A tryptophan in a short helix is the landmark of this site on a cupin domain from Actinomycetota. Beside it, β-strands present a mix of hydrophobic, acidic and histidine side chains. The binder is a nanobody, numbered sequentially along its chain.

Target sequence: MTEILDLSRTYLHLNESGAEQLPVDDQFWERVISGALPLPGWLVAVFEFPEADDGEQGDSEMHPLGDEVHLCLSGAMSAVLEYDTGTKVIDFAAGEACQVPRGTWHRLVARQPSRIVSFTFGTGTEHRAAG

Starting nanobody: QVQLVESGGGLAQAGGSLRLSCAASGRTSSIVVYAWFRQPPGKEREFVAAGSWDGAYTYYADSVKGRFTISRDNAKNTVYLQMNSLKPEDTAVYYCAALRVPRGSIFGYTIYWGQGTQVTVSS

Backbone model:
């Protein structure tokens, strides 16, 4: 069945042969913790940054078991990659994508109002205060 | 960076009641769901109940519906499991769990676990 989806309100979970629609309703996270909604694969969603956001008030994150890809739909984005030796900033704009390898601590920065599509293999994700 | 400490376990007779508590500390501001799990002797850990951190929703395993009630005291960062009409099959180590989703990280969630408290229900 062919449908139009708003990926900011319905995530896609990609499996071996297809995409499962995951409506983000009021009990989404209850289903995740209970095991009723296992998330062993890739999740695809749209995120909106309505204004410039340097990401410093949030957490940095790291995905140990899989990569993450962010496709910029509009605006101007940066990925701030955090290494023991310092940080690296990767700029990307509309039509471009940034791939964050597994095991890499990072945060996202919006240099102006932006929208992205994120493809995340999030099993085992860790968080820390942005540095 | 969330610590969960369970208490209130012990010995009860069938038909009795116990109330478990779970004190949460650390980076609790991004917790979205809390839950109880249990591990019966010789079996894998299984889901018991979950509640939203804001108190709006609860969800129960079929085996405990109508007998167990999950709740939270916002002021104390403490989660409770009220267990009524206990059965020998409820014998297990009970674990408190919390699911944290930091701001701006929908795919990057973390589940934190307590060390467990033993509940034994005799016939």
């Amino acid at each position: 069945m062919t449908e139009i989806l708003d990926l900011s309100r319905t995530y896609l979970h990609l499996n071996e042969s297809g995409a499962e629609q995951l409506p983000v309703d009021d009990q989404f996270w209850e289903r995740v913790i209970s095991g009723a909604l296992p998330l062993p694969g890739w999740l695809v969603a749209v995120f909106e940054f309505p204004e410039a956001d340097d990401g410093e008030q949030g957490d940095s994150e790291m995905h140990p078991l899989g990569d993450e890809v962010h496709l910029c739909l509009s605006g101007a984005m940066s990925a701030v990659l955090e290494y023991d030796t310092g940080t690296k900033v990767i700029d990307f704009a509309a039509g471009e994508a940034c791939q964050v390898p597994r095991g890499t601590w990072h945060r996202l920065v919006a240099r102006q109002p932006s929208r992205i599509v994120s493809f995340t293999f999030g099993t085992g994700t860790e968080h820390r205060a942005a540095g | 960076q969330v610590q969960l400490v369970e208490s209130g376990g012990g010995l009860a007779q069938a038909g009795g009641s116990l109330r478990l508590s779970c004190a949460a500390s650390g980076r609790t501001s991004s917790i979205v769901v809390y839950a109880w799990f249990r591990q019966p002797p010789g079996k894998e850990r299984e889901f018991v109940a979950a509640g939203s951190w804001d108190g709006a929703y609860t969800y129960y395993a079929d085996s405990v519906k109508g007998r167990f009630t999950i709740s939270r005291d916002n002021a104390k960062n403490t989660v409770y499991l009220q267990m009524n009409s206990l059965k020998p099959e409820d014998t297990a180590v009970y674990y408190c769990a919390a699911l944290r989703v930091p701001r701006g990280s929908i795919f990057g969630y973390t589940i934190y676990w307590g060390q467990g408290t033993q509940v034994t229900v005799s016939s």

All structures and effects here come from a prediction model, and real binding may differ. Initially, all three binding loops (CDRs) and some framework residues meet the target's Trp29–Ser34 helix, while CDR3 also reaches the strands. Every mutation is in the binder, and each candidate is built on and compared with the reference, the best design so far.

We begin in CDR3 with p.Arg100Asn+p.Arg103Ser. Arg100 forms a salt bridge with target Asp59, while Arg103 only grazes target Gly58. With these mutations, the binder is predicted to grip the target worse. No reliable pose emerges. Losing the salt bridge is a plausible cause, though the two changes cannot be separated.

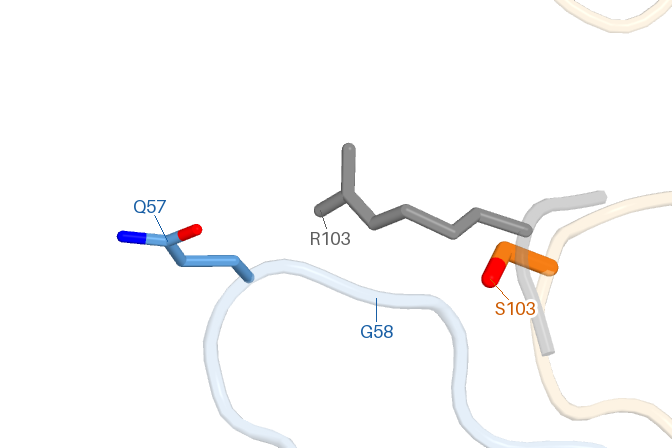
Mutation p.Arg103Ser, overlaid on the reference pose near target Gln57 and Gly58, with the old side chain gray, the new one orange and target residues blue. Each close-up shows one of several predicted models, with close polar atoms joined by dashes; a bond that most other predictions lack is treated as absent in the text.

Next comes p.Val33Gly+p.Ala98Phe+p.Val101Met. Val33 in CDR1 rests against target Trp29, Glu30 and Ile33; in CDR3, Val101 touches the same tryptophan and Ala98 has no steady partner. If the binder undergoes these changes, its complex is predicted to form far less readily. The pose is uncertain, but glycine removes a side chain that covers the helix, and the bulkier replacements may crowd CDR3.

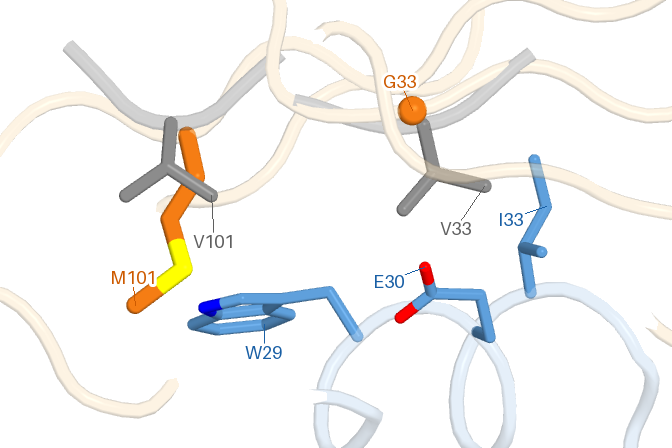
Mutations p.Val33Gly+p.Val101Met, overlaid on the reference pose by target Trp29, Glu30 and Ile33.

Candidate p.Arg100Leu+p.Tyr109Ile replaces the arginine paired with target Asp59 and a CDR3 tyrosine lying against target Trp29 and Val32. It is expected to lower affinity. Its placement is again unreliable. Leucine cannot form a salt bridge and isoleucine lacks a broad aromatic face, so either could contribute.

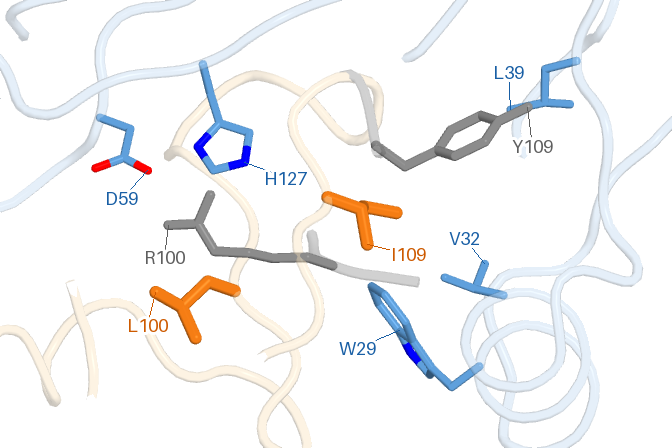
Mutations p.Arg100Leu+p.Tyr109Ile with target Trp29, Val32 and Asp59.

In p.Phe107Tyr+p.Thr110Glu, the original CDR3 phenylalanine contacts target Leu43 and Thr120, and the threonine brushes target His127. The pair is likely a wash. Tyr107 keeps those contacts and hydrogen-bonds to the backbone of target Leu39 and Gly41. Glu110 lies against His127 but near the target's like-charged Asp59, so gains and costs may cancel.

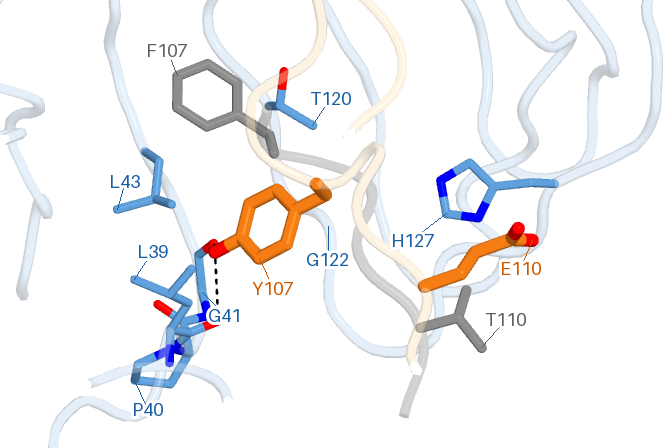
Mutations p.Phe107Tyr+p.Thr110Glu with target Leu39, Gly41, Leu43 and His127.

Mutation p.Ile111Met alters a CDR3 residue that scarcely reaches target Ile33. With it, the modelled binder grips the target worse. No dependable pose results, and so faint a contact does not explain the loss. The branched isoleucine may help support the loop.

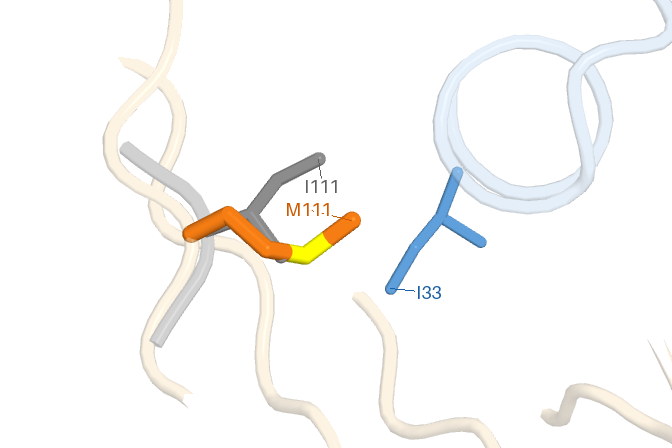
Mutation p.Ile111Met, overlaid on the reference pose beside target Ile33.

Now p.Phe107Tyr stands alone, adding a hydroxyl to the ring that meets target Leu43 and Thr120. The complex is predicted to form about as readily. Tyr107 hydrogen-bonds to the backbone of target Pro40 and Gly41. Those bonds may merely repay the cost of stripping water from the hydroxyl.

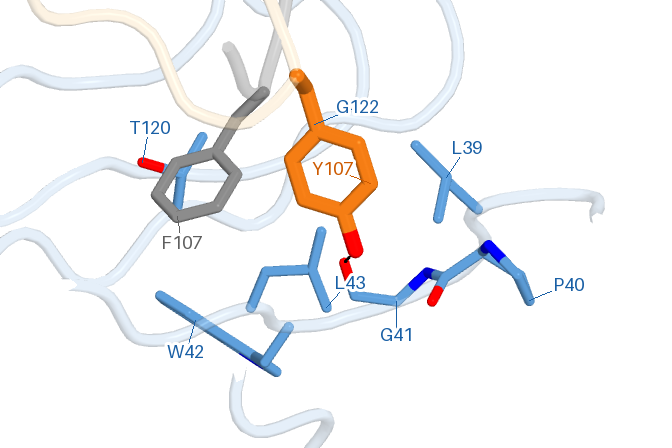
Mutation p.Phe107Tyr with target Pro40, Gly41, Leu43 and Thr120.

Candidate p.Ile31Val+p.Phe107Tyr changes that same ring and trims a CDR1 residue with no lasting target contact. It is expected to leave affinity intact. Val31 stays clear of the target, while Tyr107 bonds to the target's Gly41 backbone and reaches its His63. Either aromatic ring seems acceptable here.

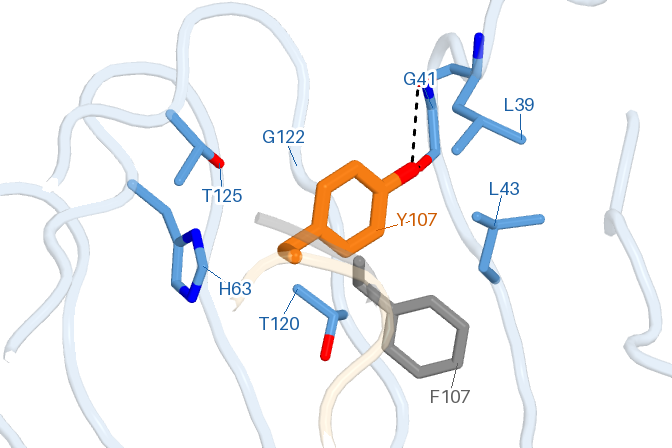
Mutation p.Phe107Tyr with target Gly41, Leu43, His63 and Thr120.

Consider p.Tyr57Ser+p.Ile106Pro. Tyr57 in CDR2 hydrogen-bonds to target Asp26 and touches its Gln27; Ile106 in CDR3 contacts target Tyr11 and Phe47. The pair is likely an improvement, and becomes the reference. Ser57 bonds to the target's Asp26 backbone and Glu30, and the binder's Ala50, Thr58 and Tyr59 gain contacts nearby. Pro106 keeps the contact with target Phe47. The smaller serine may let CDR2 settle closer, and proline may stiffen CDR3, but their contributions are not separated.

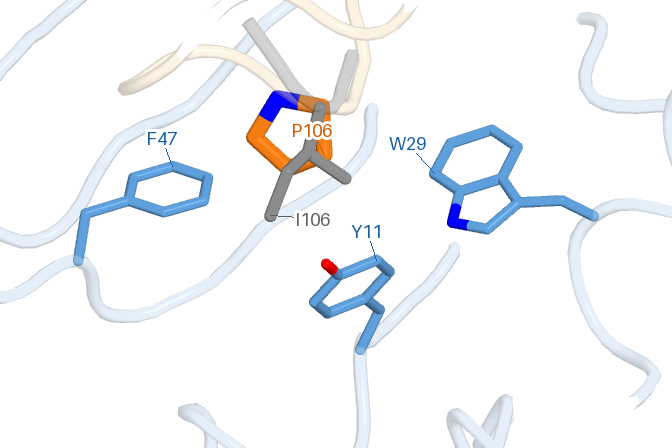
Mutation p.Ile106Pro with target Tyr11, Trp29 and Phe47.

On this background, p.Thr110Glu replaces a threonine that now hydrogen-bonds to target His127 and the backbone of target Thr125. With it, the binder is predicted to grip the target better, so it is carried forward. Glu110 lies along His127, and the binder's Pro106 gains a contact with target Leu108. The contacts do not readily explain the gain, since hydrogen bonds disappear and the new acid sits near target Asp59.

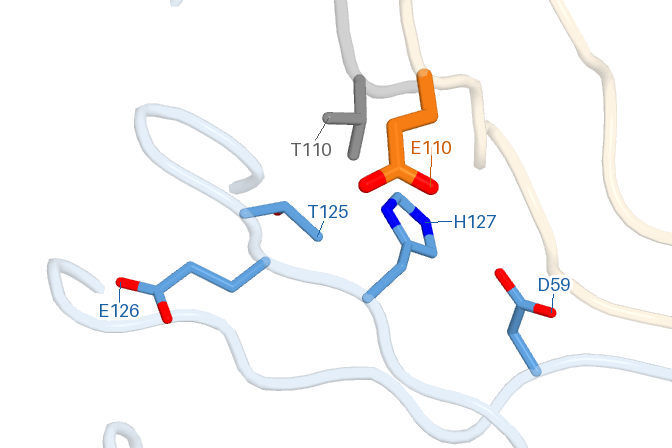
Mutation p.Thr110Glu with target Asp59, Thr125 and His127.

Mutation p.Gly108Thr adds a side chain where CDR3 only skims target Trp29, Glu61 and His127. The complex is predicted to form less readily. Thr108 hydrogen-bonds to Glu61 and His127, but the binder's Pro106 loses target Leu108. A β-branched residue may strain the loop more than its bonds repay.

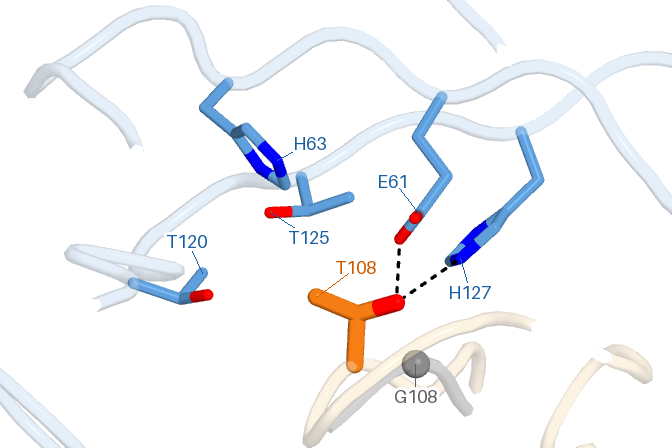
Mutation p.Gly108Thr with target Glu61, Thr125 and His127.

Candidate p.Arg27Ile+p.Val33Ser+p.Tyr59Met spans CDR1 and CDR2. Arg27 here pairs with target Asp59, Val33 covers target Trp29, Glu30 and Ile33, and Tyr59 meets target Glu30 and Ser34. The combination is expected to lower affinity. Ile27 finds no stable partner, Ser33 bonds to target Glu30 but leaves Ile33, and Met59 trades target Ser34 for Gln27 and Arg31. The lost salt bridge and thinner hydrophobic cover may both matter.

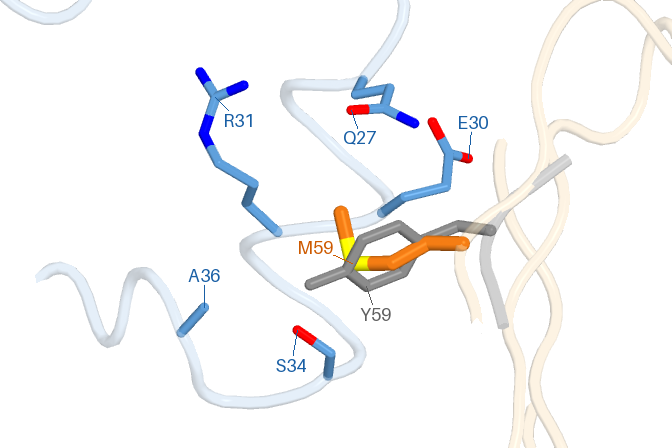
Mutation p.Tyr59Met with target Gln27, Glu30, Arg31 and Ser34.

In p.Val32Thr+p.Ser57Leu+p.Pro106Asp, the old valine touches target Trp29, the serine bonds to target Glu30, and the proline nestles among target Phe47, His70, Leu108 and Ser118. This is likely a major setback. Thr32 retains its contact, but Leu57 loses the hydrogen bond. Asp106 bonds to the target's His106 yet sits beside its Glu61 and Glu68, making charge repulsion a leading suspect.

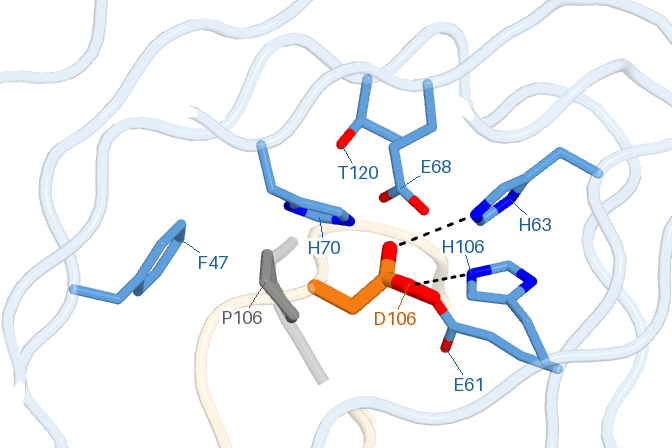
Mutation p.Pro106Asp with target Phe47, Glu61, Glu68 and His106.

Candidate p.Ala98Ile+p.Leu99Pro+p.Phe107Asp lies wholly in CDR3. Ala98 grazes target Ile33, Leu99 contacts target Trp29, Val32 and Ile33, and Phe107 occupies a patch including target Tyr11, Leu43, Ala45 and Phe47. With these mutations, the binder is predicted to grip far worse. No trustworthy pose is found. Aspartate suits a hydrophobic patch poorly, and proline may distort the loop's base.

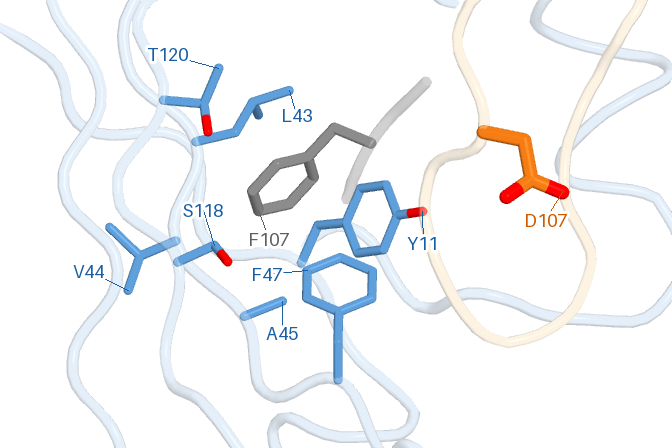
Mutation p.Phe107Asp, overlaid on the reference pose among target Tyr11, Leu43, Ala45 and Phe47.

Candidate p.Pro102Gly+p.Gly104Ser+p.Gly108Ser redistributes CDR3's flexibility. Pro102 contacts target Asp59 and His127, Gly104 skims target Phe49 and Leu108, and Gly108 lightly touches target Trp29, Glu61 and His127. The complex is predicted to form more readily, making this the reference. The pose shifts, leaving Gly102 with little contact. Ser104 meets target Leu108 and bonds through its backbone to target Ser118, while Ser108 bonds to target Glu61 and, through its backbone, His127. Glycine at 102 may let the loop adjust, and unbranched serine may fit at 108 where threonine does not; neither idea is tested alone.

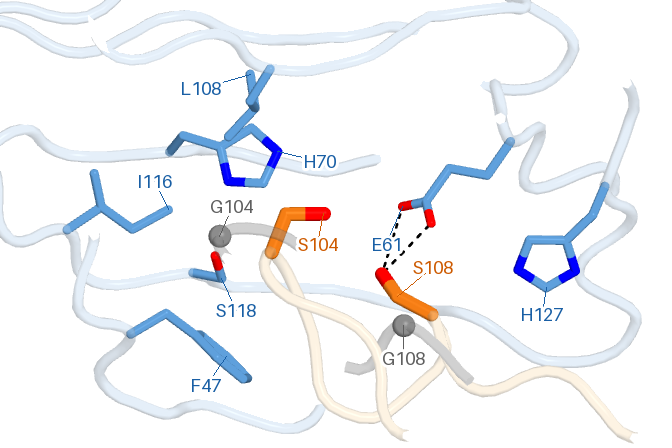
Mutations p.Gly104Ser+p.Gly108Ser, with the old binder overlaid on the new pose, near target Glu61, Leu108, Ser118 and His127.

Next is p.Ser57Phe+p.Tyr59Gly+p.Ser104Asn. Ser57 bonds to target Asp26 and Glu30, Tyr59 lies along target Glu30, Arg31 and Ser34, and Ser104 meets target Leu108 and Ser118. These mutations are expected to lower affinity. Asn104 preserves its contacts, but Phe57 drops the hydrogen bonds, Gly59 hardly reaches the helix, and the binder's Ser52 and Thr58 lose backbone bonds. This points toward CDR2 as the cause.

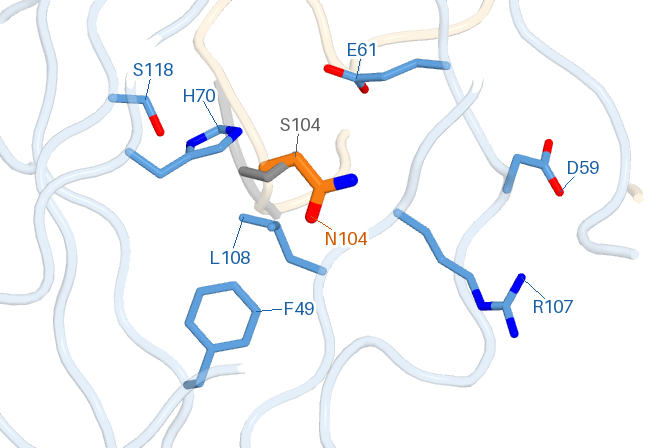
Mutation p.Ser104Asn with target Phe49, Leu108 and Ser118.

In p.Ala50Phe+p.Ser105Ala, the CDR2 alanine touches target Glu30 and the CDR3 serine touches target Thr120. The pair is likely a large setback. Phe50 spreads over target Trp29, Glu30 and Ile33, while the binder's Ser52 and Ser57 lose bonds to target Glu30 and Asp26. Ala105 makes a backbone bond to target Glu61. The ring may wedge CDR2 away, though losing the serine hydroxyl could also hurt.

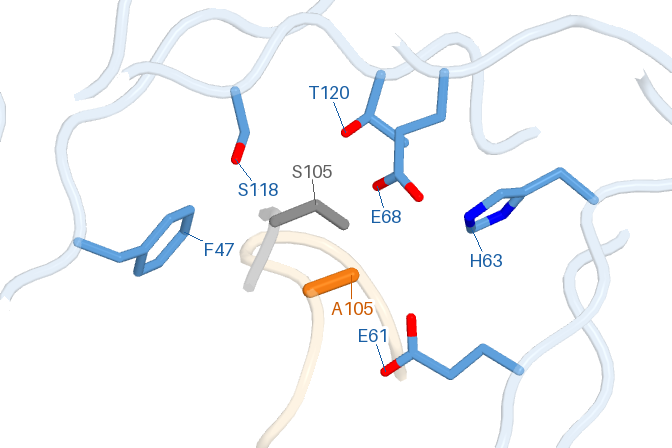
Mutation p.Ser105Ala with target Glu61, His63 and Thr120.

Candidate p.Leu99Ile+p.Ser105Val changes a leucine resting on target Trp29 and Ile33, plus the serine beside target Thr120. With it, the binder is predicted to grip much worse. Ile99 keeps its partners and adds target Val32. Val105 moves against target Phe47 and Ser118, and the binder's Ser104 loses its bond to that serine. β-branching at either position may misalign the loop.

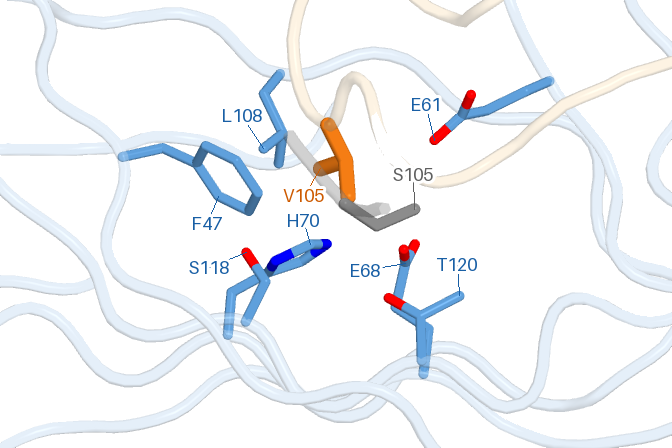
Mutation p.Ser105Val with target Phe47, Ser118 and Thr120.

In p.Arg103Asp+p.Glu110Gln, the arginine lies against target Phe49, and the glutamate against target His127, close to its Asp59. The complex is predicted to form about as readily, so the reference stands. Asp103 and Gln110 keep the contacts with those rings. Neither original charge appears essential, although opposing effects could cancel.

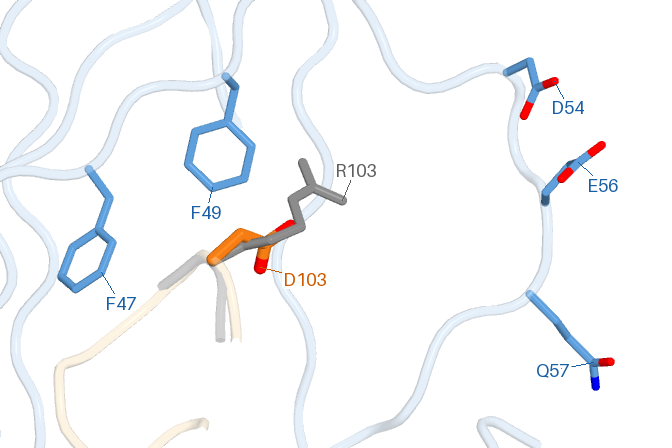
Mutation p.Arg103Asp with target Phe47, Phe49, Asp54 and Glu56.

The best design carries p.Tyr57Ser+p.Pro102Gly+p.Gly104Ser+p.Ile106Pro+p.Gly108Ser+p.Thr110Glu. It is predicted to bind far better than the starting nanobody, with a confidently modelled interface.

Final sequence: QVQLVESGGGLAQAGGSLRLSCAASGRTSSIVVYAWFRQPPGKEREFVAAGSWDGASTYYADSVKGRFTISRDNAKNTVYLQMNSLKPEDTAVYYCAALRVGRSSPFSYEIYWGQGTQVTVSS

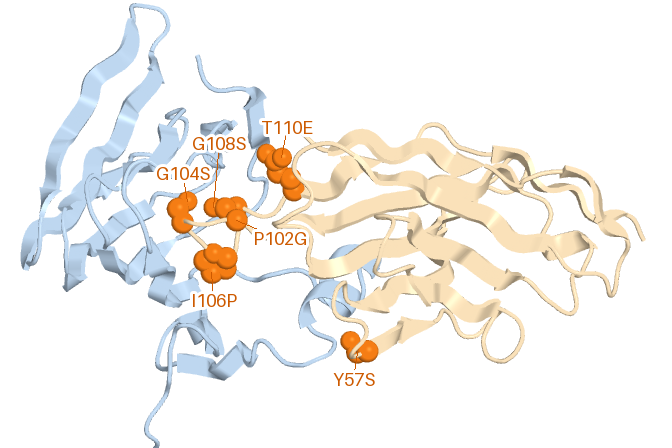
The final complex, with the target pale blue, the binder pale orange and side chains that differ from the start as orange spheres.

The predictions favor hydrophobic cover for the target's Trp29 and Ile33, supplied by the binder's Val32, Val33, Leu99, Val101, Tyr109 and Ile111. Near target Asp26 and Glu30, they favor small CDR2 residues, Ala50 and Ser57, with Tyr59 lying along the helix. Against the strands, the binder does best with proline at 106, an aromatic ring at 107, and small polar serines at 104, 105 and 108. Its Arg27 and Arg100 complement target Glu56 and Asp59, and glutamate is preferred over threonine at 110 in this setting.

The modelled results argue against acids at binder positions 106 and 107, bulk at 50 and 57, threonine at 108, methionine at 111, and removing Arg100 or the hydrophobic side chain at 33. Most of these preferences come from combined mutations and remain inferences. Extra hydrogen bonds alone do not ensure a predicted gain; they seem to help only when the loop keeps its fit.